Researcher: This site on a bacterial BrnT family toxin sets aromatic rings beside charged side chains and exposed backbone. How does a nanobody cover the greasy parts while satisfying the polar ones?

The target is MVYKGRQITFEEACSTFFDDYAVTIEDIGHYDEQRLLTTGMSKDFRLLTVVWVESNDTFRLITAFEPTKDQQRRYEYAKRNS

The starting nanobody is QVKLEESGGGLVQAGRSLRLSCAASEHISSLGLIGWFRQAPGKERESVAVINLKLGKSSYADSVKGRFTISRDNAKKTLYLQMNSLKPEDTAVYYCAAMSRRNGYDFSWGQGTQVTVSS

Predicted starting complex, target first:
């Protein structure tokens, strides 16, 4: 799988869920499903934002990319105040 | 480092079922993520089904939804893949893979088990 701008494997994207400092917010504007944005440090030591959706017992990755400046600042602020 | 060993592959007619097993060297509940990946000849390895143990949720590739079910038996340290309604395009080497805090969040991979679906 290739995610915007860089090759990001499914497994690297998944690894962001296990950063204790990961920040998850709702991605507003998708009426057909509730998308989530998780920004976290990957197993390859780069910060990624992962777009995903969850339901009762499943989740699905949509895409992953290098965080925006706002997403990076949110992550760093949350990490500092944790 | 978690060690993984797949079993249950083989030759099967389309429309039939197989159950794959993955024996792990530690309890599944102690892992971050564990799942099944596959690689067909000339294609890149792709995720088939995974369990995210932090979320307690599973993810399936679109091509297998409704046909494949991932499950685990924590006491037996075993991950399963029930593969129903098999199709020739499911032919691949199937790998068990897991991410554990003990290996720096990198993935540990099994050796793979061949599944061949004949029409």
């Amino acid at each position: 799988m290739v995610y915007k701008g860089r090759q990001i494997t499914f497994e690297e994207a998944c690894s962001t869920f296990f950063d204790d400092y990961a920040v998850t917010i709702e991605d507003i504007g998708h009426y057909d499903e509730q998308r989530l944005l998780t920004t976290g440090m990957s197993k390859d030591f780069r910060l990624l934002t992962v777009v995903w959706v969850e339901s009762n017992d499943t989740f699905r990755l949509i895409t992953a990319f290098e965080p925006t400046k706002d997403q990076q600042r949110r992550y760093e602020y949350a990490k500092r105040n944790s | 480092q978690v060690k993984l060993e797949e079993s249950g592959g083989g030759l099967v007619q389309a429309g039939r079922s197989l159950r794959l097993s993955c024996a792990a060297s530690e309890h599944i509940s102690s892992l971050g993520l564990i799942g099944w990946f596959r690689q067909a000849p000339g294609k890149e390895r792709e995720s088939v089904a995974v369990i995210n143990l932090k979320l307690g949720k599973s993810s399936y590739a679109d091509s297998v939804k409704g046909r494949f079910t991932i499950s685990r038996d924590n006491a037996k340290k075993t991950l399963y893949l029930q593969m129903n309604s098999l199709k020739p395009e499911d032919t691949a080497v199937y790998y068990c893979a897991a991410m554990s805090r003990r290996n720096g969040y990198d993935f540990s991979w099994g050796q793979g088990t061949q599944v061949t679906v004949s029409s």

Modeller: Every structure and binding outcome here is computed, not measured. Numbering runs sequentially along each chain, with no antibody scheme, and mutations are always in the binder.

Researcher: Lys54 in CDR2 hydrogen-bonds to the target's Phe17 backbone and touches its Phe18, while Ser58 pairs backbones with target Asp57 and Phe59. Does lysine 54 to arginine, with serine 58 to glycine, bind more tightly or more loosely?

Modeller: Far more loosely, by prediction. Arg54 trades the backbone bond for a salt bridge with target Asp20. Gly58 keeps the pairing but may make it floppier, so either mutation could be responsible.

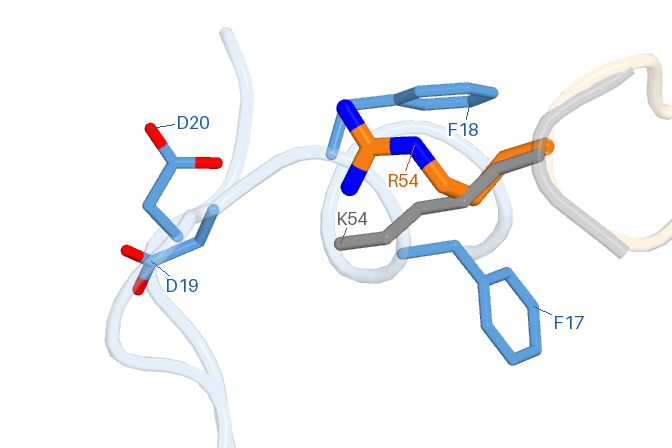
Lysine 54 to arginine, old side chain gray and new orange, with target Phe17, Phe18 and Asp20 in blue. Dashes in these pictures mark polar contacts in a single prediction; only those that persist from model to model count as bonds in the text.

Researcher: Lys57 forms a salt bridge with target Glu54 and bonds to the target backbone at Ser55 and Asn56. Tighter or looser after lysine 57 to tyrosine plus lysine 54 to tyrosine?

Modeller: Much looser in the model, with no reliable pose. Tyrosines probably cannot replace the lysines' charged tips.

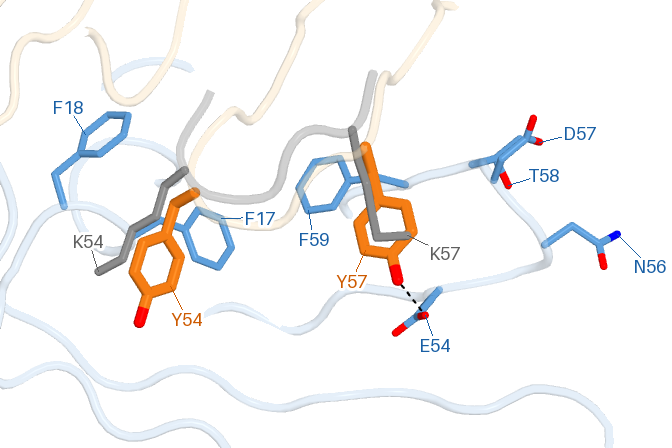
Lysines 54 and 57 to tyrosine, near target Phe17, Phe18 and Glu54.

Researcher: Asn52 rests on target Phe59. Is asparagine 52 to isoleucine, with lysine 54 to tryptophan, beneficial, detrimental or neutral?

Modeller: Strongly detrimental, as predicted here. The binder's placement is uncertain, so crowding by tryptophan is only a guess.

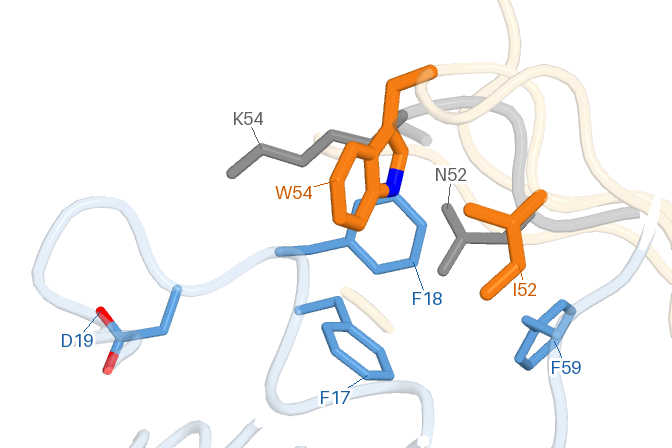
Asparagine 52 to isoleucine and lysine 54 to tryptophan, near target Phe18 and Phe59.

Researcher: Ser59 touches target Phe59 and bonds to its backbone. What comes of serine 59 to glutamine with lysine 54 to methionine?

Modeller: A large predicted reduction in binding. Gln59 bonds to the backbone of target Leu61 instead. Met54 touches target Phe17 and Phe18 but cannot donate lysine's hydrogen bond, which may contribute.

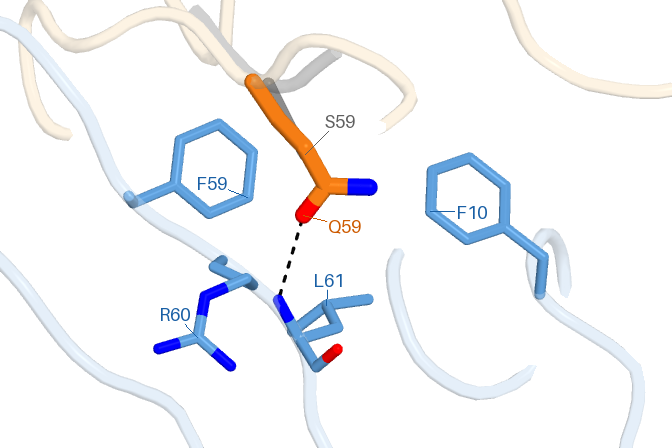
Serine 59 to glutamine, near target Phe59, Arg60 and Leu61.

Researcher: Val50 sits against target Phe10 and Phe59; Arg101 in CDR3 has no lasting contact. Does valine 50 to tryptophan, with arginine 101 to histidine, enhance affinity?

Modeller: No, predicted affinity is greatly diminished, and no dependable pose emerges. Tryptophan may be too large for valine's space.

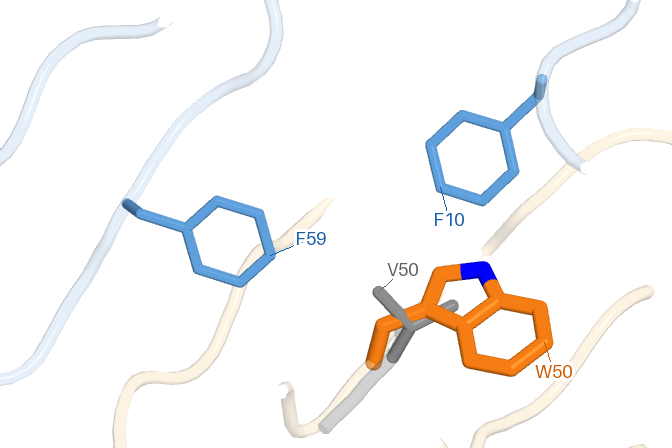
Valine 50 to tryptophan, near target Phe10 and Phe59.

Researcher: Phe107 in CDR3 lies against target Glu11 and Lys43. Is phenylalanine 107 to aspartate, with serine 58 to leucine, a gain-of-binding variant?

Modeller: No, it loses much of its modelled binding. Leu58 keeps the backbone pairing and Asp107 forms a salt bridge with target Lys43. Losing the ring and putting an acid near target Glu11 may outweigh that, though leucine could share the blame.

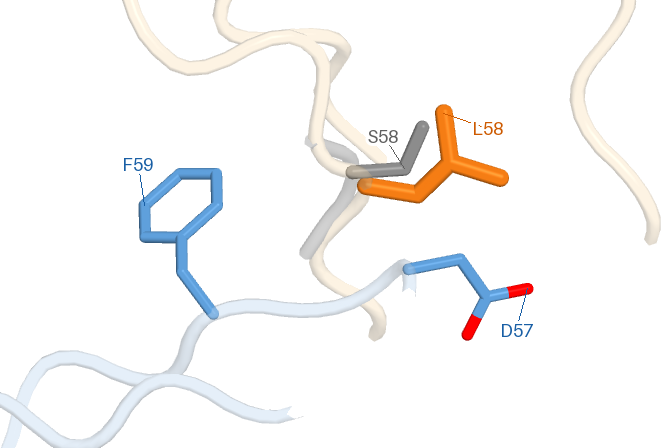
Serine 58 to leucine, near target Asp57 and Phe59.

Researcher: Leu33 in CDR1 covers target Cys14 and Phe18. Does leucine 33 to alanine bind more tightly or more loosely?

Modeller: Far more loosely, the prediction says, and the pose becomes uncertain. This lone mutation suggests that the target's helix needs a longer hydrophobic side chain against it.

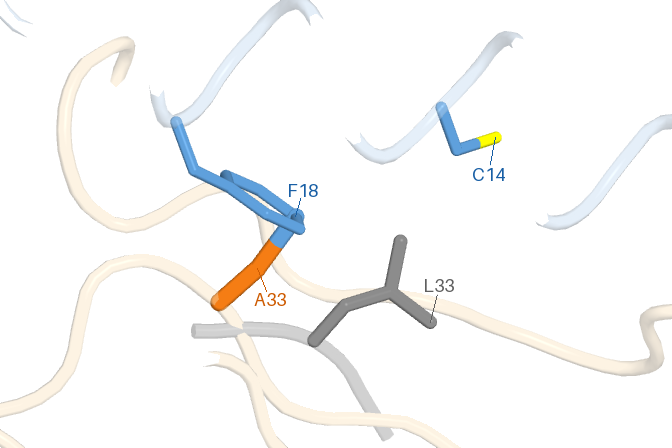
Leucine 33 to alanine, near target Cys14 and Phe18.

Researcher: Tighter or looser after serine 59 to glycine, beside target Phe59, with arginine 101 to lysine?

Modeller: Neither, really, in the model. Gly59 only grazes target Phe59 and Lys101 finds no steady partner, so the serine's hydrogen bond looks dispensable. The starting sequence remains the working design.

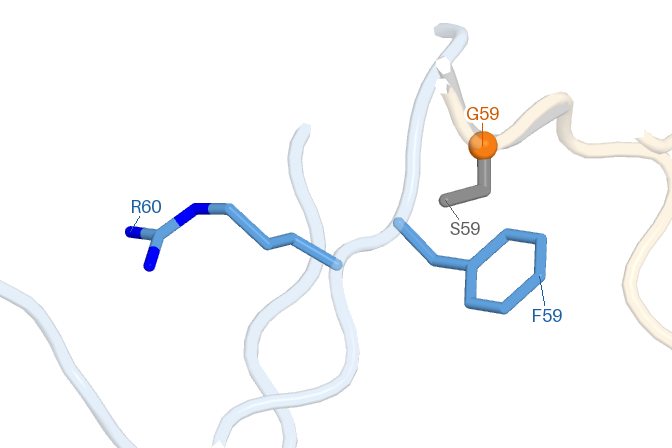
Serine 59 to glycine, near target Phe59 and Arg60.

Researcher: Val50 and Asn52 both meet target Phe59. How would you label valine 50 to methionine with asparagine 52 to aspartate?

Modeller: Strongly detrimental to predicted binding. Met50 keeps target Phe10 but loses Phe59, and Lys54 slips off target Phe18. Asp52 sets a charge against the target's Phe59 ring, probably at a cost in lost hydration.

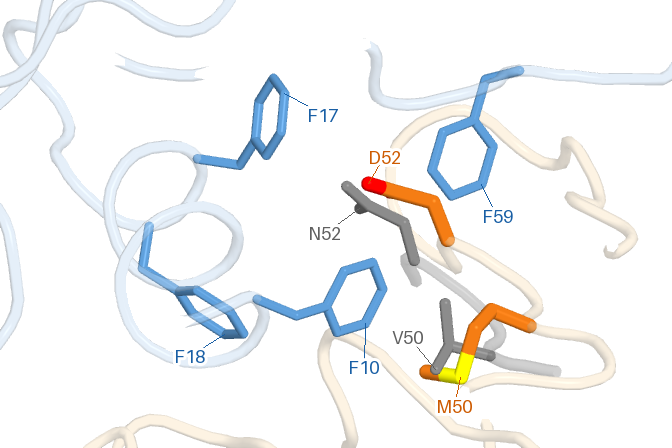
Valine 50 to methionine and asparagine 52 to aspartate, near target Phe10 and Phe59.

Researcher: In CDR3, Met99 touches target Ser15 and Phe18, and Asp106 forms a salt bridge with target Lys43. What follows from methionine 99 to valine with aspartate 106 to tyrosine?

Modeller: A steep reduction in computed binding, without a trustworthy pose. Valine may fall short of the helix, and tyrosine cannot keep the salt bridge.

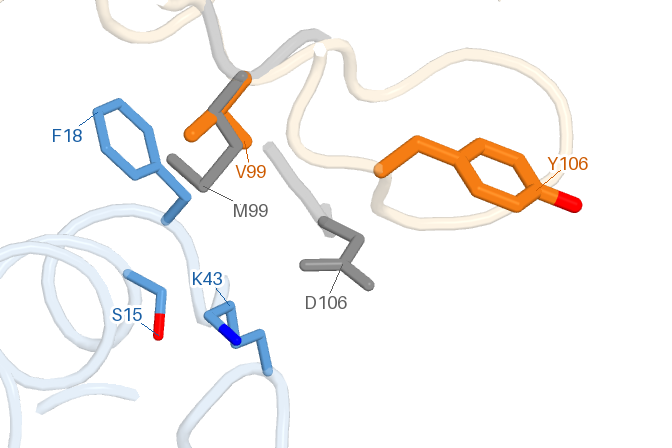
Methionine 99 to valine and aspartate 106 to tyrosine, laid onto the earlier pose near target Ser15, Phe18 and Lys43.

Researcher: Does lysine 54 to tryptophan, at the contact with target Phe17 and Phe18, enhance affinity when paired with arginine 101 to aspartate?

Modeller: No, expected affinity is sharply diminished, and the placement is unresolved. Lys54 replacements keep faring badly, which points to its backbone bond, although none of these variants isolates it.

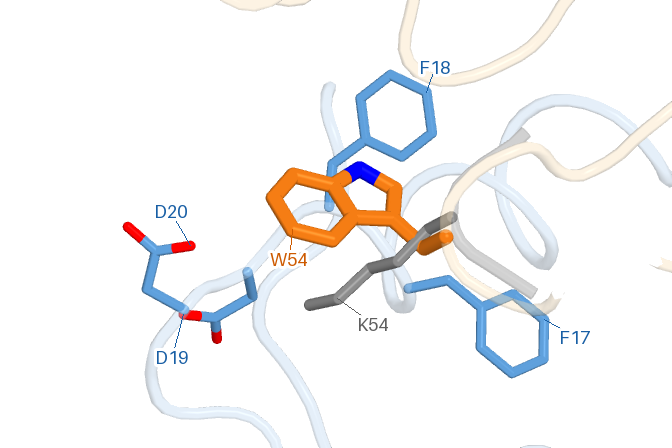
Lysine 54 to tryptophan, near target Phe17, Phe18 and Asp20.

Researcher: Tyr105 leans on target Phe18 and Lys43, next to Asp106's salt bridge. Does tyrosine 105 to arginine, with aspartate 106 to asparagine, gain binding?

Modeller: Yes, it gains predicted binding and becomes the working design. Arg105 keeps both contacts and adds hydrogen bonds to the target backbone at Ser15, Met41 and Ser42, while framework Trp109 meets target Glu11. Asn106 has no steady partner, so arginine's bonds are the likelier cause, though the mutations come together.

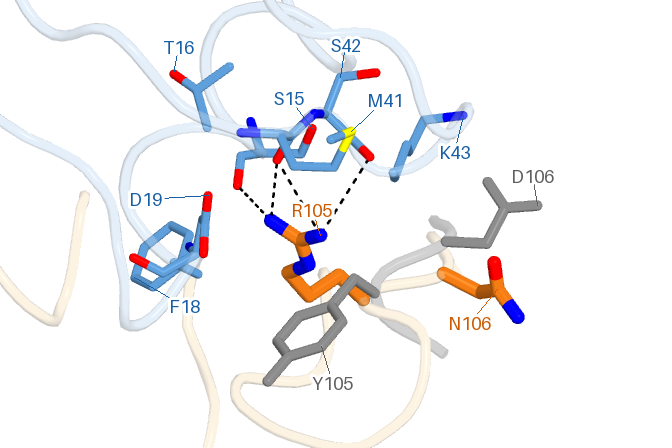
Tyrosine 105 to arginine and aspartate 106 to asparagine, near target Ser15, Met41, Ser42 and Lys43.

Researcher: Here Lys57 holds the target's Glu54 and Asn56 backbone. Does lysine 57 to asparagine bind more tightly or more loosely than the new working design?

Modeller: Much more loosely, by prediction, with no settled pose. Asparagine presumably lacks the reach and charge for this acidic patch.

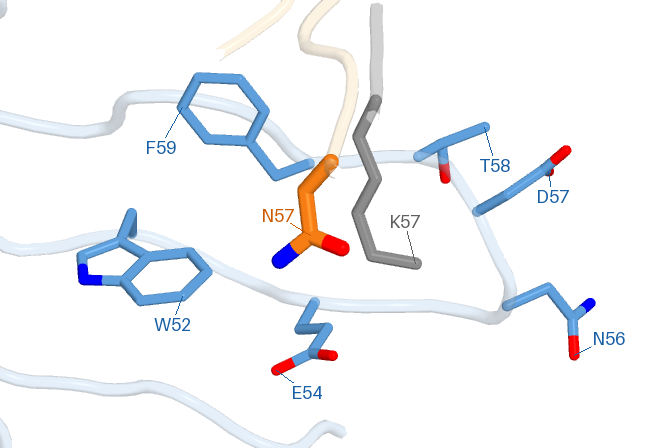
Lysine 57 to asparagine, near target Glu54, Asn56 and Asp57.

Researcher: Gly32 just brushes target Phe18, and Arg105 holds the target backbone. Tighter or looser after glycine 32 to alanine with arginine 105 to serine?

Modeller: Far looser in the model. Ala32 reaches target Phe18, but Ser105 loses the backbone bonds and hardly meets target Lys43. That loss probably dominates.

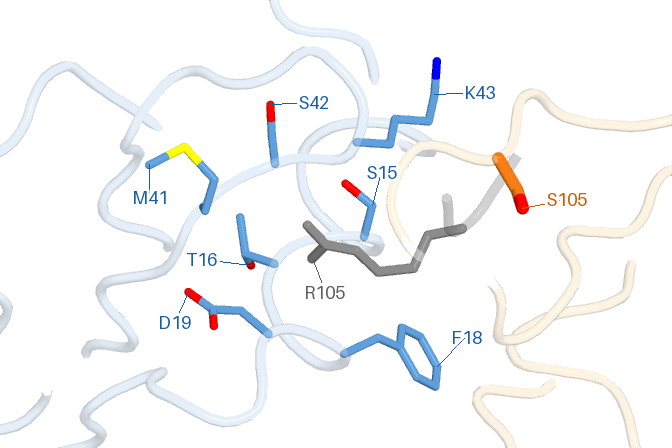
Arginine 105 to serine, near target Ser15, Met41, Ser42 and Lys43.

Researcher: Leu33 now touches only target Cys14, and Leu53 has no stable contact. Is leucine 33 to methionine, with leucine 53 to glutamine, beneficial, detrimental or neutral?

Modeller: Beneficial, by prediction, and both are carried forward. Met33 spans target Cys14 and Phe18, and Arg101 gains a bond to the latter's backbone. Methionine's flexible reach may explain it, though Gln53, still without a steady contact, could help indirectly.

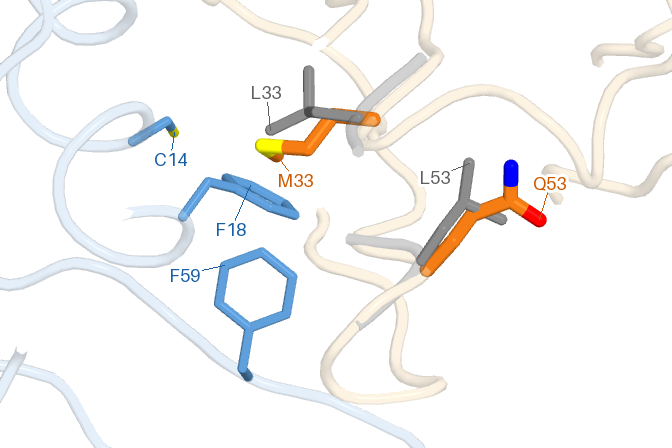
Leucine 33 to methionine and leucine 53 to glutamine, with target Cys14, Phe18 and Phe59.

Researcher: Phe107 still rests on target Glu11. What is the outcome of phenylalanine 107 to proline?

Modeller: A large reduction in modelled binding, leaving the pose in doubt. Proline removes the broad ring and may also distort CDR3.

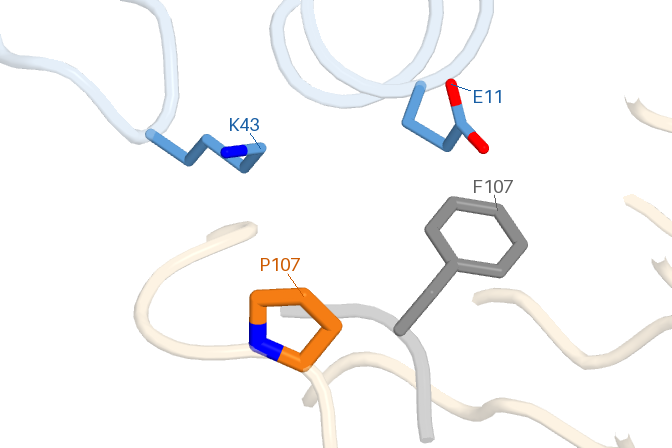
Phenylalanine 107 to proline, near target Glu11 and Lys43.

Researcher: Leu55 nestles among target Phe17, Trp52 and Phe59, near Ser58's backbone pairing. Does leucine 55 to arginine, with serine 58 to aspartate, enhance affinity?

Modeller: No, computed affinity is much diminished, with no convincing placement. Arginine may bury a charge among the rings, and aspartate may repel target Asp57.

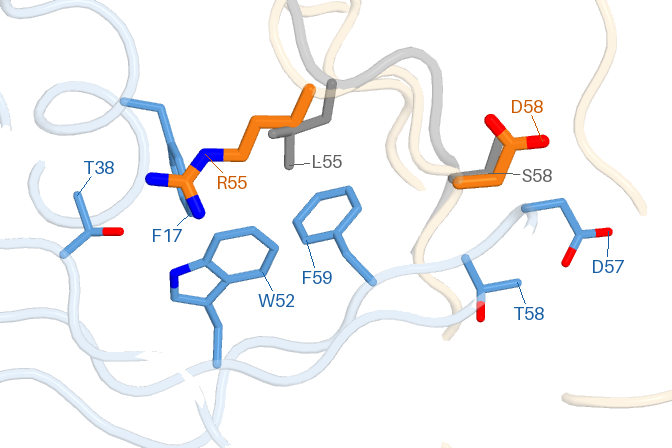
Leucine 55 to arginine and serine 58 to aspartate, laid onto the earlier pose near target Trp52, Asp57 and Phe59.

Researcher: Gly32 scarcely reaches target Phe18. Is glycine 32 to leucine a gain-of-binding variant?

Modeller: Yes, it gains predicted binding and joins the working design. Leu32 lies against target Phe18. Covering that ring apparently outweighs losses elsewhere, including a salt bridge between binder Arg45 and target Glu11.

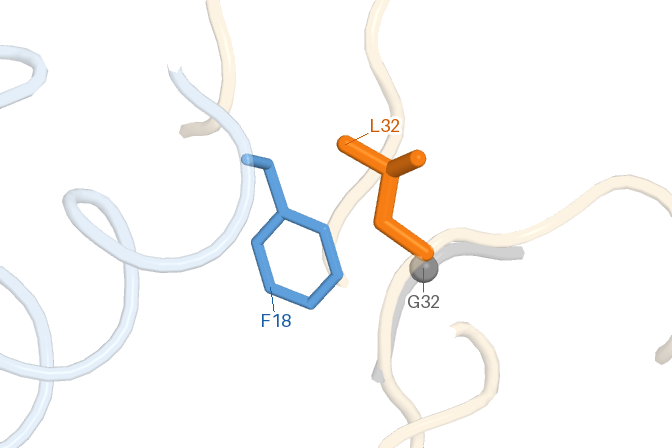
Glycine 32 to leucine, near target Phe18.

Researcher: Leu55 now touches target Trp52 and Phe59. Does leucine 55 to isoleucine bind more tightly or more loosely?

Modeller: Neither; it is predicted to bind about as well. Ile55 meets the same rings, suggesting that similar hydrophobic bulk suffices. The working design keeps leucine.

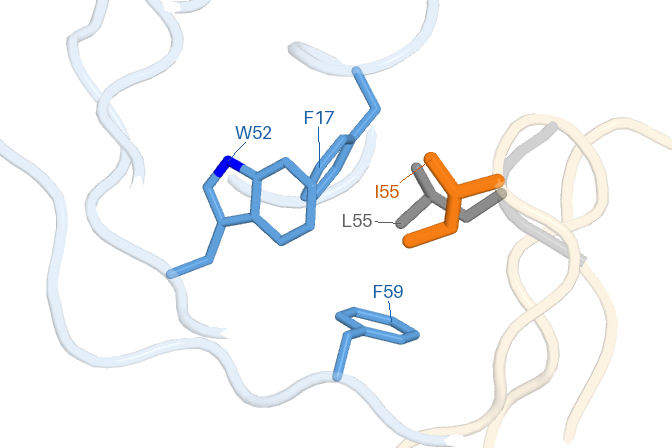
Leucine 55 to isoleucine, near target Phe17, Trp52 and Phe59.

Researcher: Which design is best overall?

Modeller: The one carrying Leu32, Met33, Gln53, Arg105 and Asn106. It is predicted to bind far better than the start, with a confidently modelled interface.

Its sequence is QVKLEESGGGLVQAGRSLRLSCAASEHISSLLMIGWFRQAPGKERESVAVINQKLGKSSYADSVKGRFTISRDNAKKTLYLQMNSLKPEDTAVYYCAAMSRRNGRNFSWGQGTQVTVSS

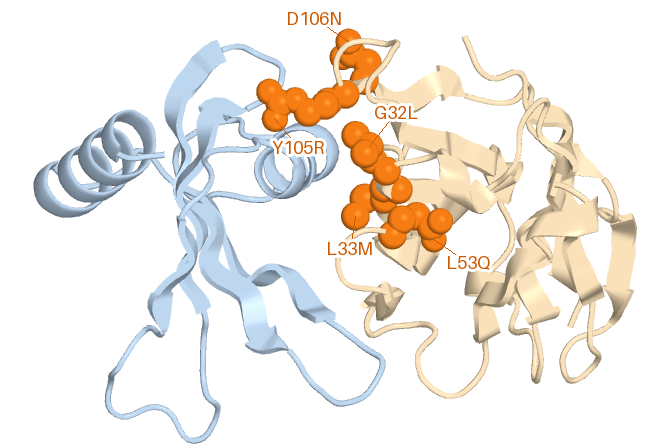
The whole final complex, target pale blue and binder pale orange, with side chains that differ from the start as orange spheres.

Researcher: What does this target want from a binder?

Modeller: The predictions favor hydrophobic cover for its rings. Binder Leu32, Met33 and Met99 surround target Phe18, compact Val50 meets target Phe10 and Phe59, and leucine or isoleucine at 55 meets target Trp52. Binder Phe37, Phe107 and Trp109 lie along target Glu11.

Around that core they favor long, positive hydrogen-bond donors that reach the target's backbone: Arg105, Lys57, which also pairs with target Glu54, and probably Lys54. Binder Ser58 contributes backbone pairing, whereas position 59 appears tolerant.

They argue against shrinking binder position 33, shortening Lys57 or putting proline at 107. Less certainly, since those mutations come in pairs, they also disfavor replacing Lys54 or Ser58, shortening Arg105, enlarging Val50, and placing charges at 52 or 55 against the target's aromatic rings.